User: The target is a bacterial histidine triad (HIT) family protein.

Target sequence: MENCLFCKIISGEIPSQKVYENEYVYAFRDINPQAPVHVLVIPKKHVSSLDDTAGSTDTELAECLRAIRVIAAHENLAGGYRVVSNCGDDACQSVHHLHFHILGGRKMAEQMA

Starting minibinder: GERKRELLKELEELYEEAKEKYPDDFEQNEEQLESTVKDYTAEDLAEKSLKIGKKFMEDDYDDAYAFKYILAPAIYALKKELQ

Predicted complex (target, then binder):
């Protein structure tokens, strides 16, 4: 996608701190971390959000979720972590490429929002 | 050099334009940026980042996070080389 930040990160046009990569998934550290561990997990195929029925397949979604577990282990999050995916303006989704936040490395507040 | 200083000036102008347009916190952790750019040639990164940032601005891309991600590493890399 010509104006997608995350597609440019996947291609290497824009640098990132890569954490994990396989055939379907790219994962990198958020430049504005909100927890000691803040990693973004994205499908390599451009899918705009969870609502994108034309772009997403079971494979892309499943591989992103499977990668989260692997990444959490590598980041030493055995005590737990929170996964967030924002969809739409009310959720403050700013980059329109499906992404899952992994937040961890400290005790999280029980209040979700 | 002269080219690096010109690129830095342009990148900082674009960064300030983005900050004025989008009132988000653009503060950066320099250690985090160092790890991001350590394997890149600063001038080449700056050339690419400037081109991409100008295109996003021309298209009225409405996201301060994107501009920060595009521009901050290049600015950091150039400043480090020009210090």
């Amino acid at each position: 996608m010509e104006n997608c930040l995350f597609c440019k990160i996947i291609s290497g046009e824009i640098p990132s701190q890569k954490v994990y990569e396989n055939e379907y998934v790219y994962a990198f550290r958020d430049i504005n971390p909100q927890a000691p561990v803040h990693v973004l997990v994205i499908p390599k195929k451009h899918v705009s959000s969870l609502d994108d029925t034309a772009g997403s397949t079971d494979t892309e979604l499943a591989e992103c979720l499977r990668a989260i577990r692997v990444i959490a282990a590598h980041e030493n999050l055995a005590g737990g972590y929170r996964v967030v995916s924002n969809c739409g303006d009310d959720a403050c989704q700013s980059v329109h490429h499906l992404h899952f936040h992994i937040l961890g490395g400290r005790k999280m507040a029980e209040q979700m929002a | 050099g002269e080219r690096k200083r010109e690129l830095l000036k342009e990148l900082e102008e674009l960064y300030e334009e983005a900050k004025e347009k989008y009132p988000d916190d653009f503060e950066q952790n320099e250690e985090q940026l160092e790890s991001t750019v350590k394997d890149y040639t600063a001038e080449d990164l700056a050339e690419k980042s400037l081109k991409i940032g100008k295109k996003f601005m021309e298209d009225d891309y409405d996201d301060a996070y994107a501009f920060k991600y595009i521009l901050a590493p290049a600015i950091y890399a150039l400043k480090k080389e020009l210090q």

Reply: All structures and outcomes here are computed predictions, so real binding may differ.

User: In the binder, L45 touches target P15, K68 hydrogen-bonds to target N32, and I70 rests on target I14. Explain what L45K, K68R and I70L together do to binding.

Reply: They impair predicted binding, and the candidate has no reliable placement on the target. Putting a charge beside target P15 may cost nonpolar contact, but any of the replacements could be responsible.

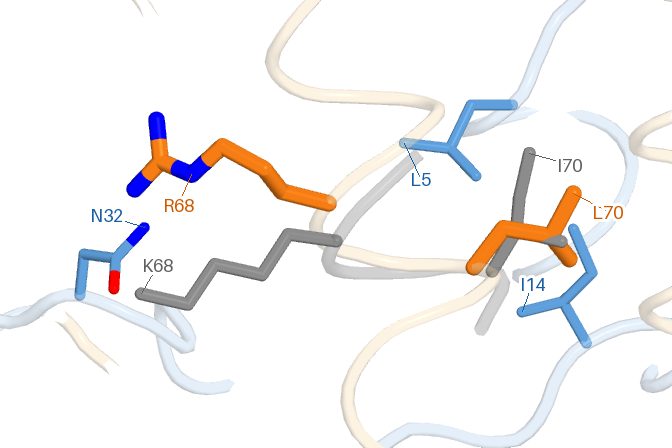
K68R and I70L near target L5, I14 and N32, with old side chains gray, new ones orange and target residues blue. Here and below, any dashes link polar atoms that lie close in one sampled model; only those that persist from model to model count as bonds in the text.

User: Does I70V alone, shortening the side chain against target I14, strengthen binding?

Reply: No, predicted binding stays about the same, and I70 is retained. Valine only grazes target L5 and I14, but its similar branched, nonpolar shape probably suffices.

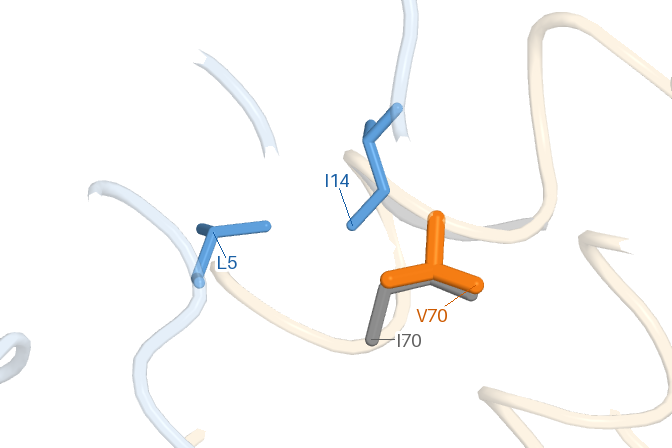
I70V beside target L5 and I14.

User: Hypothetically, would I70F, at that same contact with target I14, make binding worse or better?

Reply: Worse, in the prediction. No dependable bound arrangement emerges, perhaps because the rigid ring fits poorly where isoleucine sits.

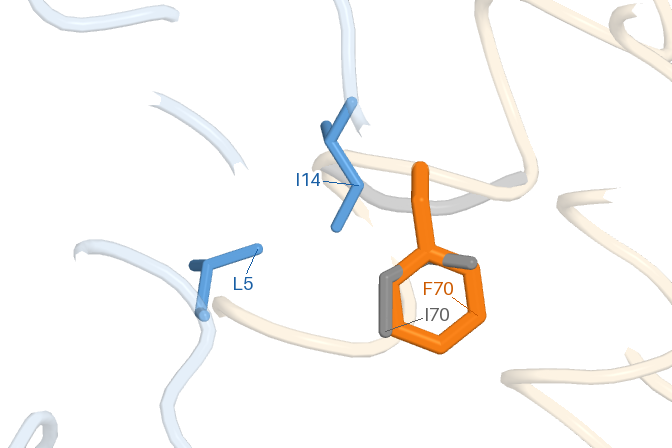
I70F beside target L5 and I14.

User: Binder F56 touches target N3 and K8, and binder P73 grazes target P15 and I31. Binder Y69 contacts target L5, I9, I14, F28 and I31 and hydrogen-bonds to the target's R29 backbone. Would F56T, Y69V and P73F be expected to raise or lower binding?

Reply: Lower it greatly, most likely. The candidate's position becomes uncertain. Valine probably cannot span the hydrophobic patch that tyrosine covers, though its effect is not isolated.

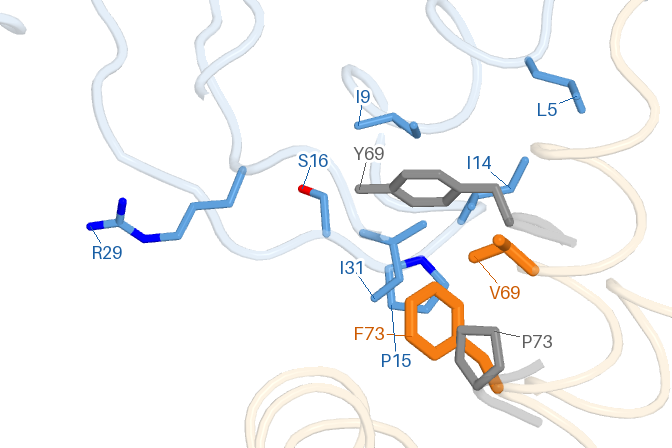
Y69V and P73F among target L5, I9, I14, P15 and I31.

User: Binder Y40 lies against target P15, binder I52 meets target K8 and I14, and binder Y61 skims target N3, S94 and V95. Explain what Y40N, I52K and Y61H do.

Reply: They severely impair predicted binding, leaving no trustworthy pose. Lost nonpolar surface and a new positive charge near target K8 are plausible causes.

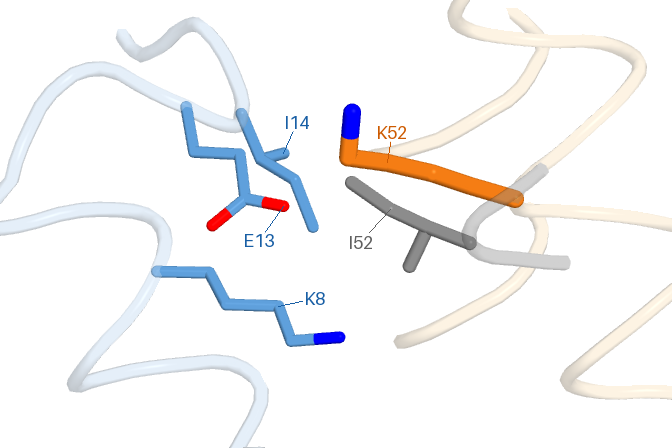
I52K near target K8, E13 and I14.

User: Does I70N, placing an amide at the contact with target I14, strengthen binding?

Reply: No, modelled binding gets much weaker, and the binder cannot be placed reliably. Asparagine would likely shed water here without finding hydrogen-bond partners in return.

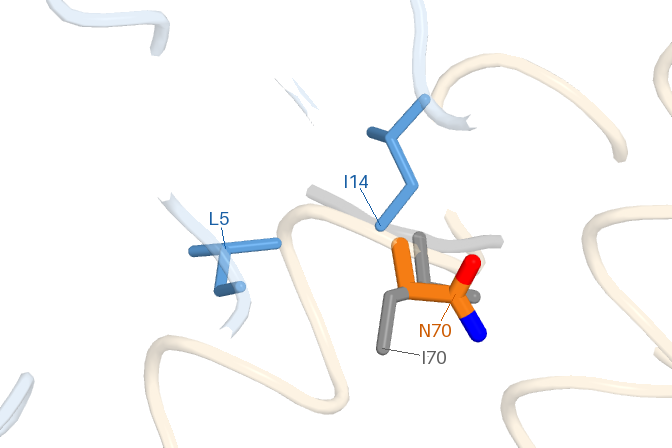
I70N beside target L5 and I14.

User: S35, on the binder's second helix, touches target Q17. Would S35N make binding worse or better?

Reply: Better, by prediction, so it enters the working design. Asparagine keeps that contact, and binder Q32 gains a hydrogen bond to target Q17. The longer side chain may help align these polar neighbours.

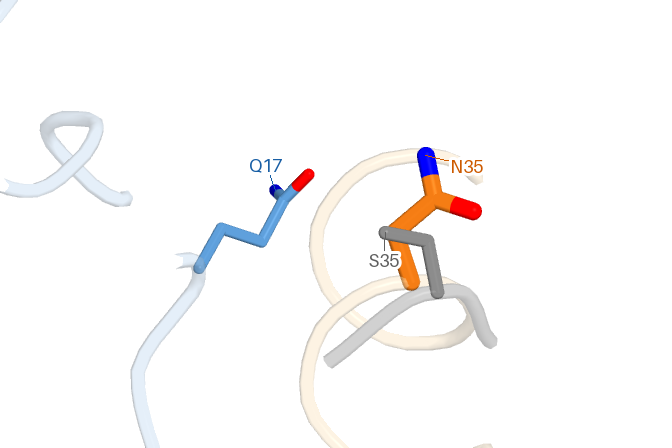
S35N beside target Q17.

User: Besides that bond, binder Q32 touches target P33. Binder K48 meets target E13, and binder P73 meets target I31. Relative to the working design, would Q32I, K48R and P73A raise or lower binding?

Reply: They are expected to lower it sharply. Isoleucine contacts target I31 and P33, arginine hydrogen-bonds to the backbone of target G12 and E13, and alanine makes no lasting contact. Binder Y69 leaves target F28 and switches its backbone bond from target R29 to P15, while binder D63 loses its bond to target S94. This rearrangement may outweigh the gains.

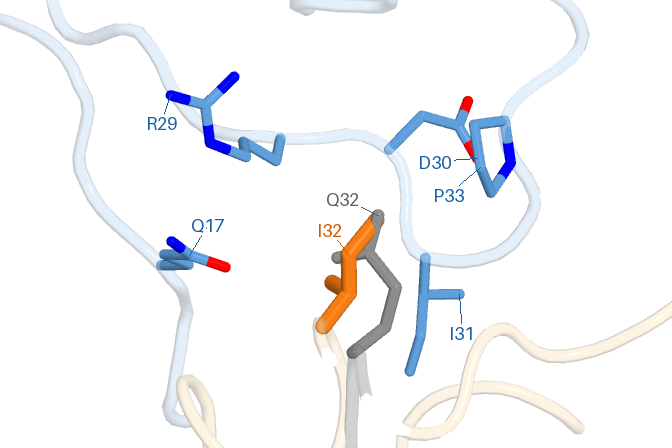
Q32I near target Q17, I31 and P33.

User: Explain what Q32I alone does, replacing the glutamine that meets target Q17 and P33.

Reply: It enhances predicted binding and is carried forward. Isoleucine gives up the hydrogen bond but stays against target P33, whose nonpolar ring probably suits it. The previous loss therefore seems to involve K48R, P73A or the combination.

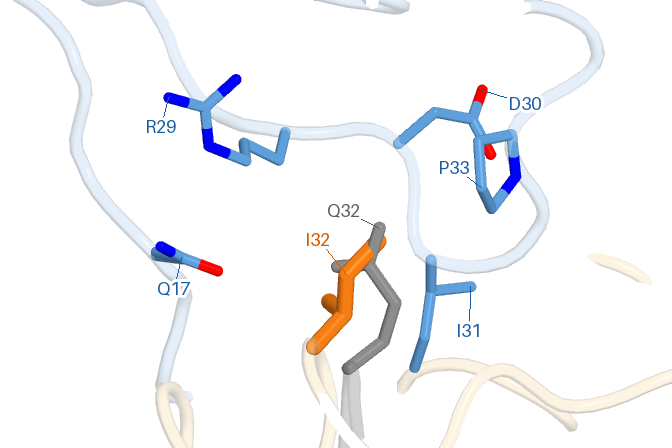
Q32I alone near target Q17, I31 and P33.

User: Binder Q28 grazes target N32, binder N29 touches target P33, and binder Y65 lies on target D30 and I31, hydrogen-bonding to the former. Do Q28M, N29Y and Y65M strengthen binding?

Reply: No, computed binding stays about the same, and none is kept. Binder M28 finds no steady partner, binder Y29 touches target N32 and P33, and binder M65 moves to target N32. Binder K68 also gains a hydrogen bond there, so new contacts may offset those lost.

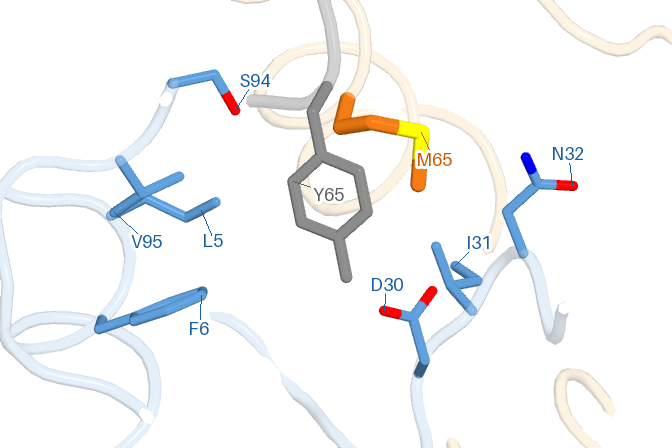
Y65M near target D30, I31 and N32.

User: Binder E27 and K55 lightly touch target N32 and N3 respectively, while binder I70 sits against target I14. Hypothetically, would E27G, K55G and I70F make binding worse or better?

Reply: Much worse, as modelled. Phenylalanine reaches target L5 and I14, but binder D63 loses its bond to target S94. I70F is already unfavorable alone, and glycine may loosen the binder's loop and third helix.

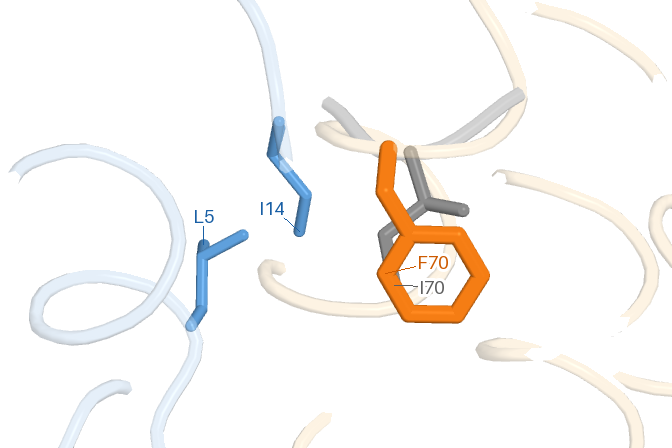
I70F in this candidate, with target L5 and I14.

User: Binder Y69 currently contacts target L5, I9, F28 and I31. Would Y69F be expected to raise or lower binding?

Reply: Neither; predicted binding is essentially unchanged, and tyrosine stays. Phenylalanine keeps those contacts and adds target D30, suggesting that the ring matters more than the hydroxyl.

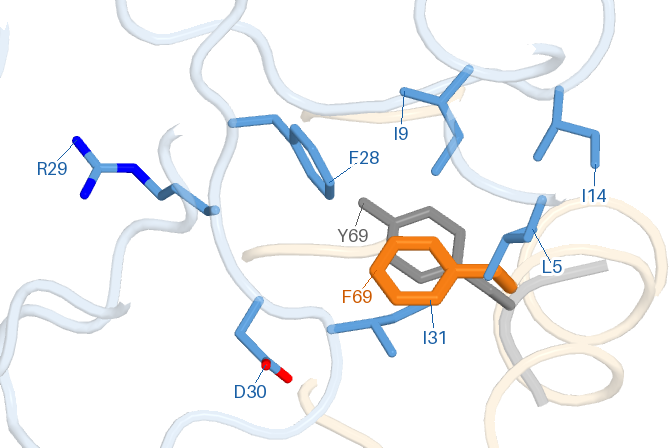
Y69F among target L5, I9, F28, D30 and I31.

User: Binder L45 touches target P15, binder K48 touches target E13, and binder D63 hydrogen-bonds to target S94. Explain what L45T, K48R and D63S do.

Reply: They greatly enhance predicted binding, and all join the working design. Each keeps its partner, although serine lacks the hydrogen bond. Elsewhere, binder I32 reaches target I31, binder F56 reaches target C4, and binder K68 hydrogen-bonds to target N32. The binder may sit better overall, but the local contacts do not explain so large a gain.

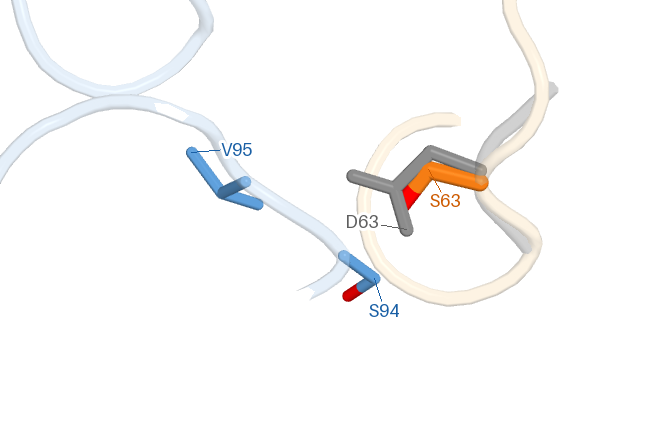
D63S beside target S94 and V95.

User: Binder Y61, in a loop, touches target N3. On the binder's fourth helix, A66 touches target L5 and K68 hydrogen-bonds to target N32. Do Y61K, A66E and K68F strengthen binding?

Reply: Yes, they strengthen predicted binding and are kept. Lysine hydrogen-bonds to the target's N3 backbone, glutamate spans target L5 and V95, and phenylalanine rests on target I31. Binder S63 also bonds to the target's S94 backbone. Broader packing and backbone bonds may both help, though their shares cannot be separated.

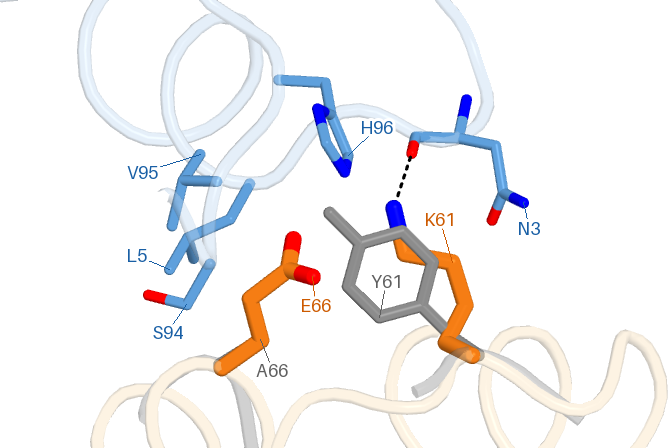
Y61K and A66E near target N3, L5, S94 and V95.

User: Binder I32 now meets target I31 and P33, binder F56 meets target N3, L5 and K8, and binder E66 meets target L5 and V95. Would I32V, F56I and E66N make binding worse or better?

Reply: Far worse, according to the prediction. Valine shifts to target R29 and I31, isoleucine has no stable contact, and asparagine trades packing for a bond to the target's S94 backbone. Binder K61 also loses its backbone bond. The smaller side chains probably cover the area around target L5 less well.

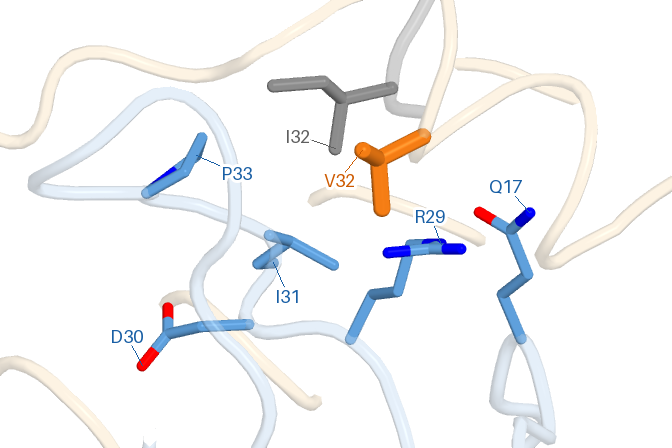
I32V near target R29, I31 and P33.

User: Binder S49 brushes target I14, binder E66 touches target L5 and V95, and binder F68 touches target I31. Would S49G, E66A and F68D raise or lower binding relative to the working design?

Reply: They are expected to lower it. Glycine holds no contact, alanine only skims target L5, and aspartate hardly reaches target I31. Binder V37 and T45 also leave target P15. Thinner packing and a charge beside nonpolar target I31 could account for the loss.

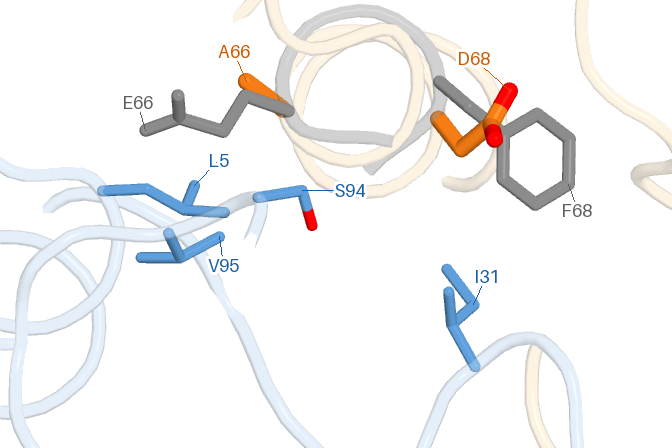
E66A and F68D near target L5, I31 and V95.

User: Binder I70 now rests against target L5 and I14. Explain what I70M does.

Reply: It strongly impairs predicted binding. Methionine retains only target I14, while binder F56 loses target L5 and binder Y65 loses target I31. Since valine is tolerated and phenylalanine and asparagine are not, the site seems to need a compact nonpolar side chain that branches next to the backbone.

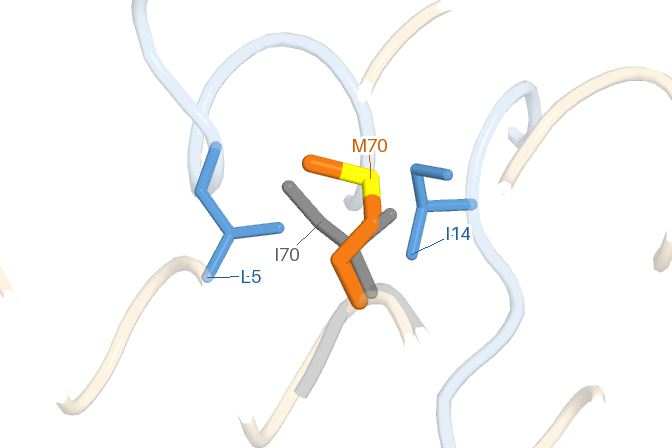
I70M beside target L5 and I14.

User: Binder L33 touches target I31, and binder F56 touches target N3, L5 and K8. Binder Y69 covers target L5, I9, I14, F28 and I31, bonding to the target's P15 backbone. Do L33Y, F56I and Y69P strengthen binding?

Reply: No, predicted binding gets far weaker, with no credible bound position. Y69P removes the central ring and probably distorts the fourth helix, since proline lacks a backbone amide hydrogen. The other replacements may contribute.

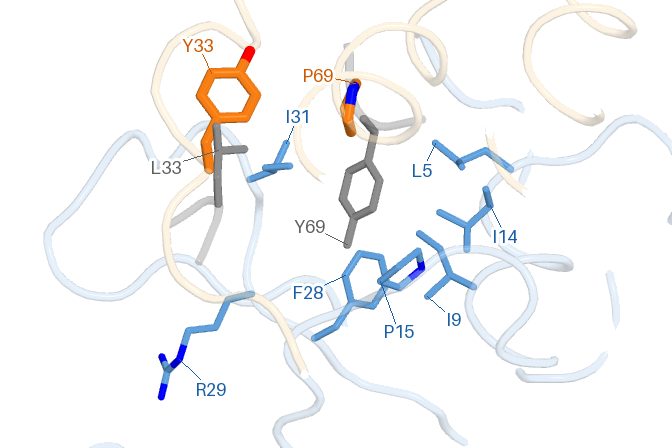
Y69P and L33Y laid onto the working design's pose, near target L5, I9, I14, F28 and I31.

User: Binder F26 touches target N32, binder L33 touches target I31, and binder Y69 covers that same hydrophobic patch. Hypothetically, would F26S, L33D and Y69E make binding worse or better?

Reply: Much worse, as computed, and where the binder would sit is unclear. Burying carboxylates against nonpolar residues is likely costly, though no replacement is isolated here.

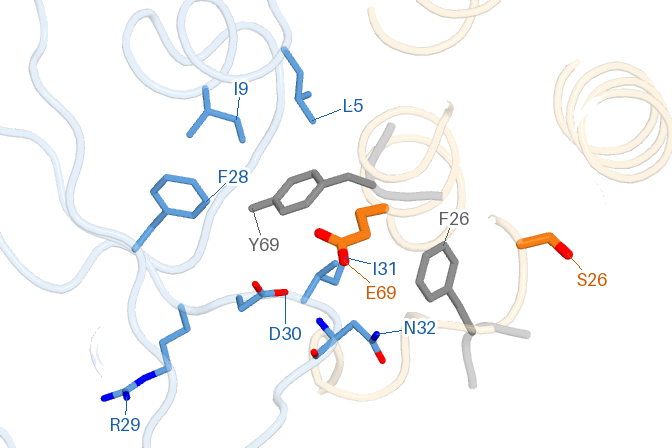
Y69E and F26S laid onto the working design's pose, near target L5, I9, F28, I31 and N32.

User: Which design is best overall?

Reply: The one carrying Q32I, S35N, L45T, K48R, Y61K, D63S, A66E and K68F. It has a confidently modelled interface and is predicted to bind far better than the start.

Final sequence: GERKRELLKELEELYEEAKEKYPDDFEQNEEILENTVKDYTAEDTAERSLKIGKKFMEDDKDSAYEFFYILAPAIYALKKELQ

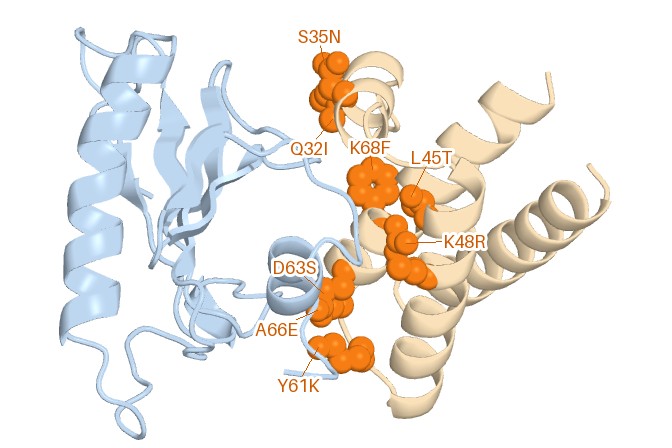
The final complex, with the target pale blue, the binder pale orange and side chains that differ from the start as orange spheres.

User: What does this target want from a binder?

Reply: The predictions favor a closely fitted hydrophobic centre. That means an aromatic ring at binder position 69, over target L5, I9, I14, F28 and I31, with isoleucine or valine beside it at 70. Isoleucine at binder position 32, against target P33, and asparagine at 35, against target Q17, each help individually.

Other preferences rest on grouped replacements. Binder T45, R48 and S63 are favored together, as are K61, E66 and F68, combining packing with hydrogen bonds to the target's loop backbones. Binder L33, Y40, I52, F56 and P73 appear worth keeping.

The predictions disfavor phenylalanine, methionine or asparagine at binder position 70. They also disfavor combinations that strip the rings from 56 or 69, put carboxylates against target I31, or introduce glycine or proline into the contacting helices.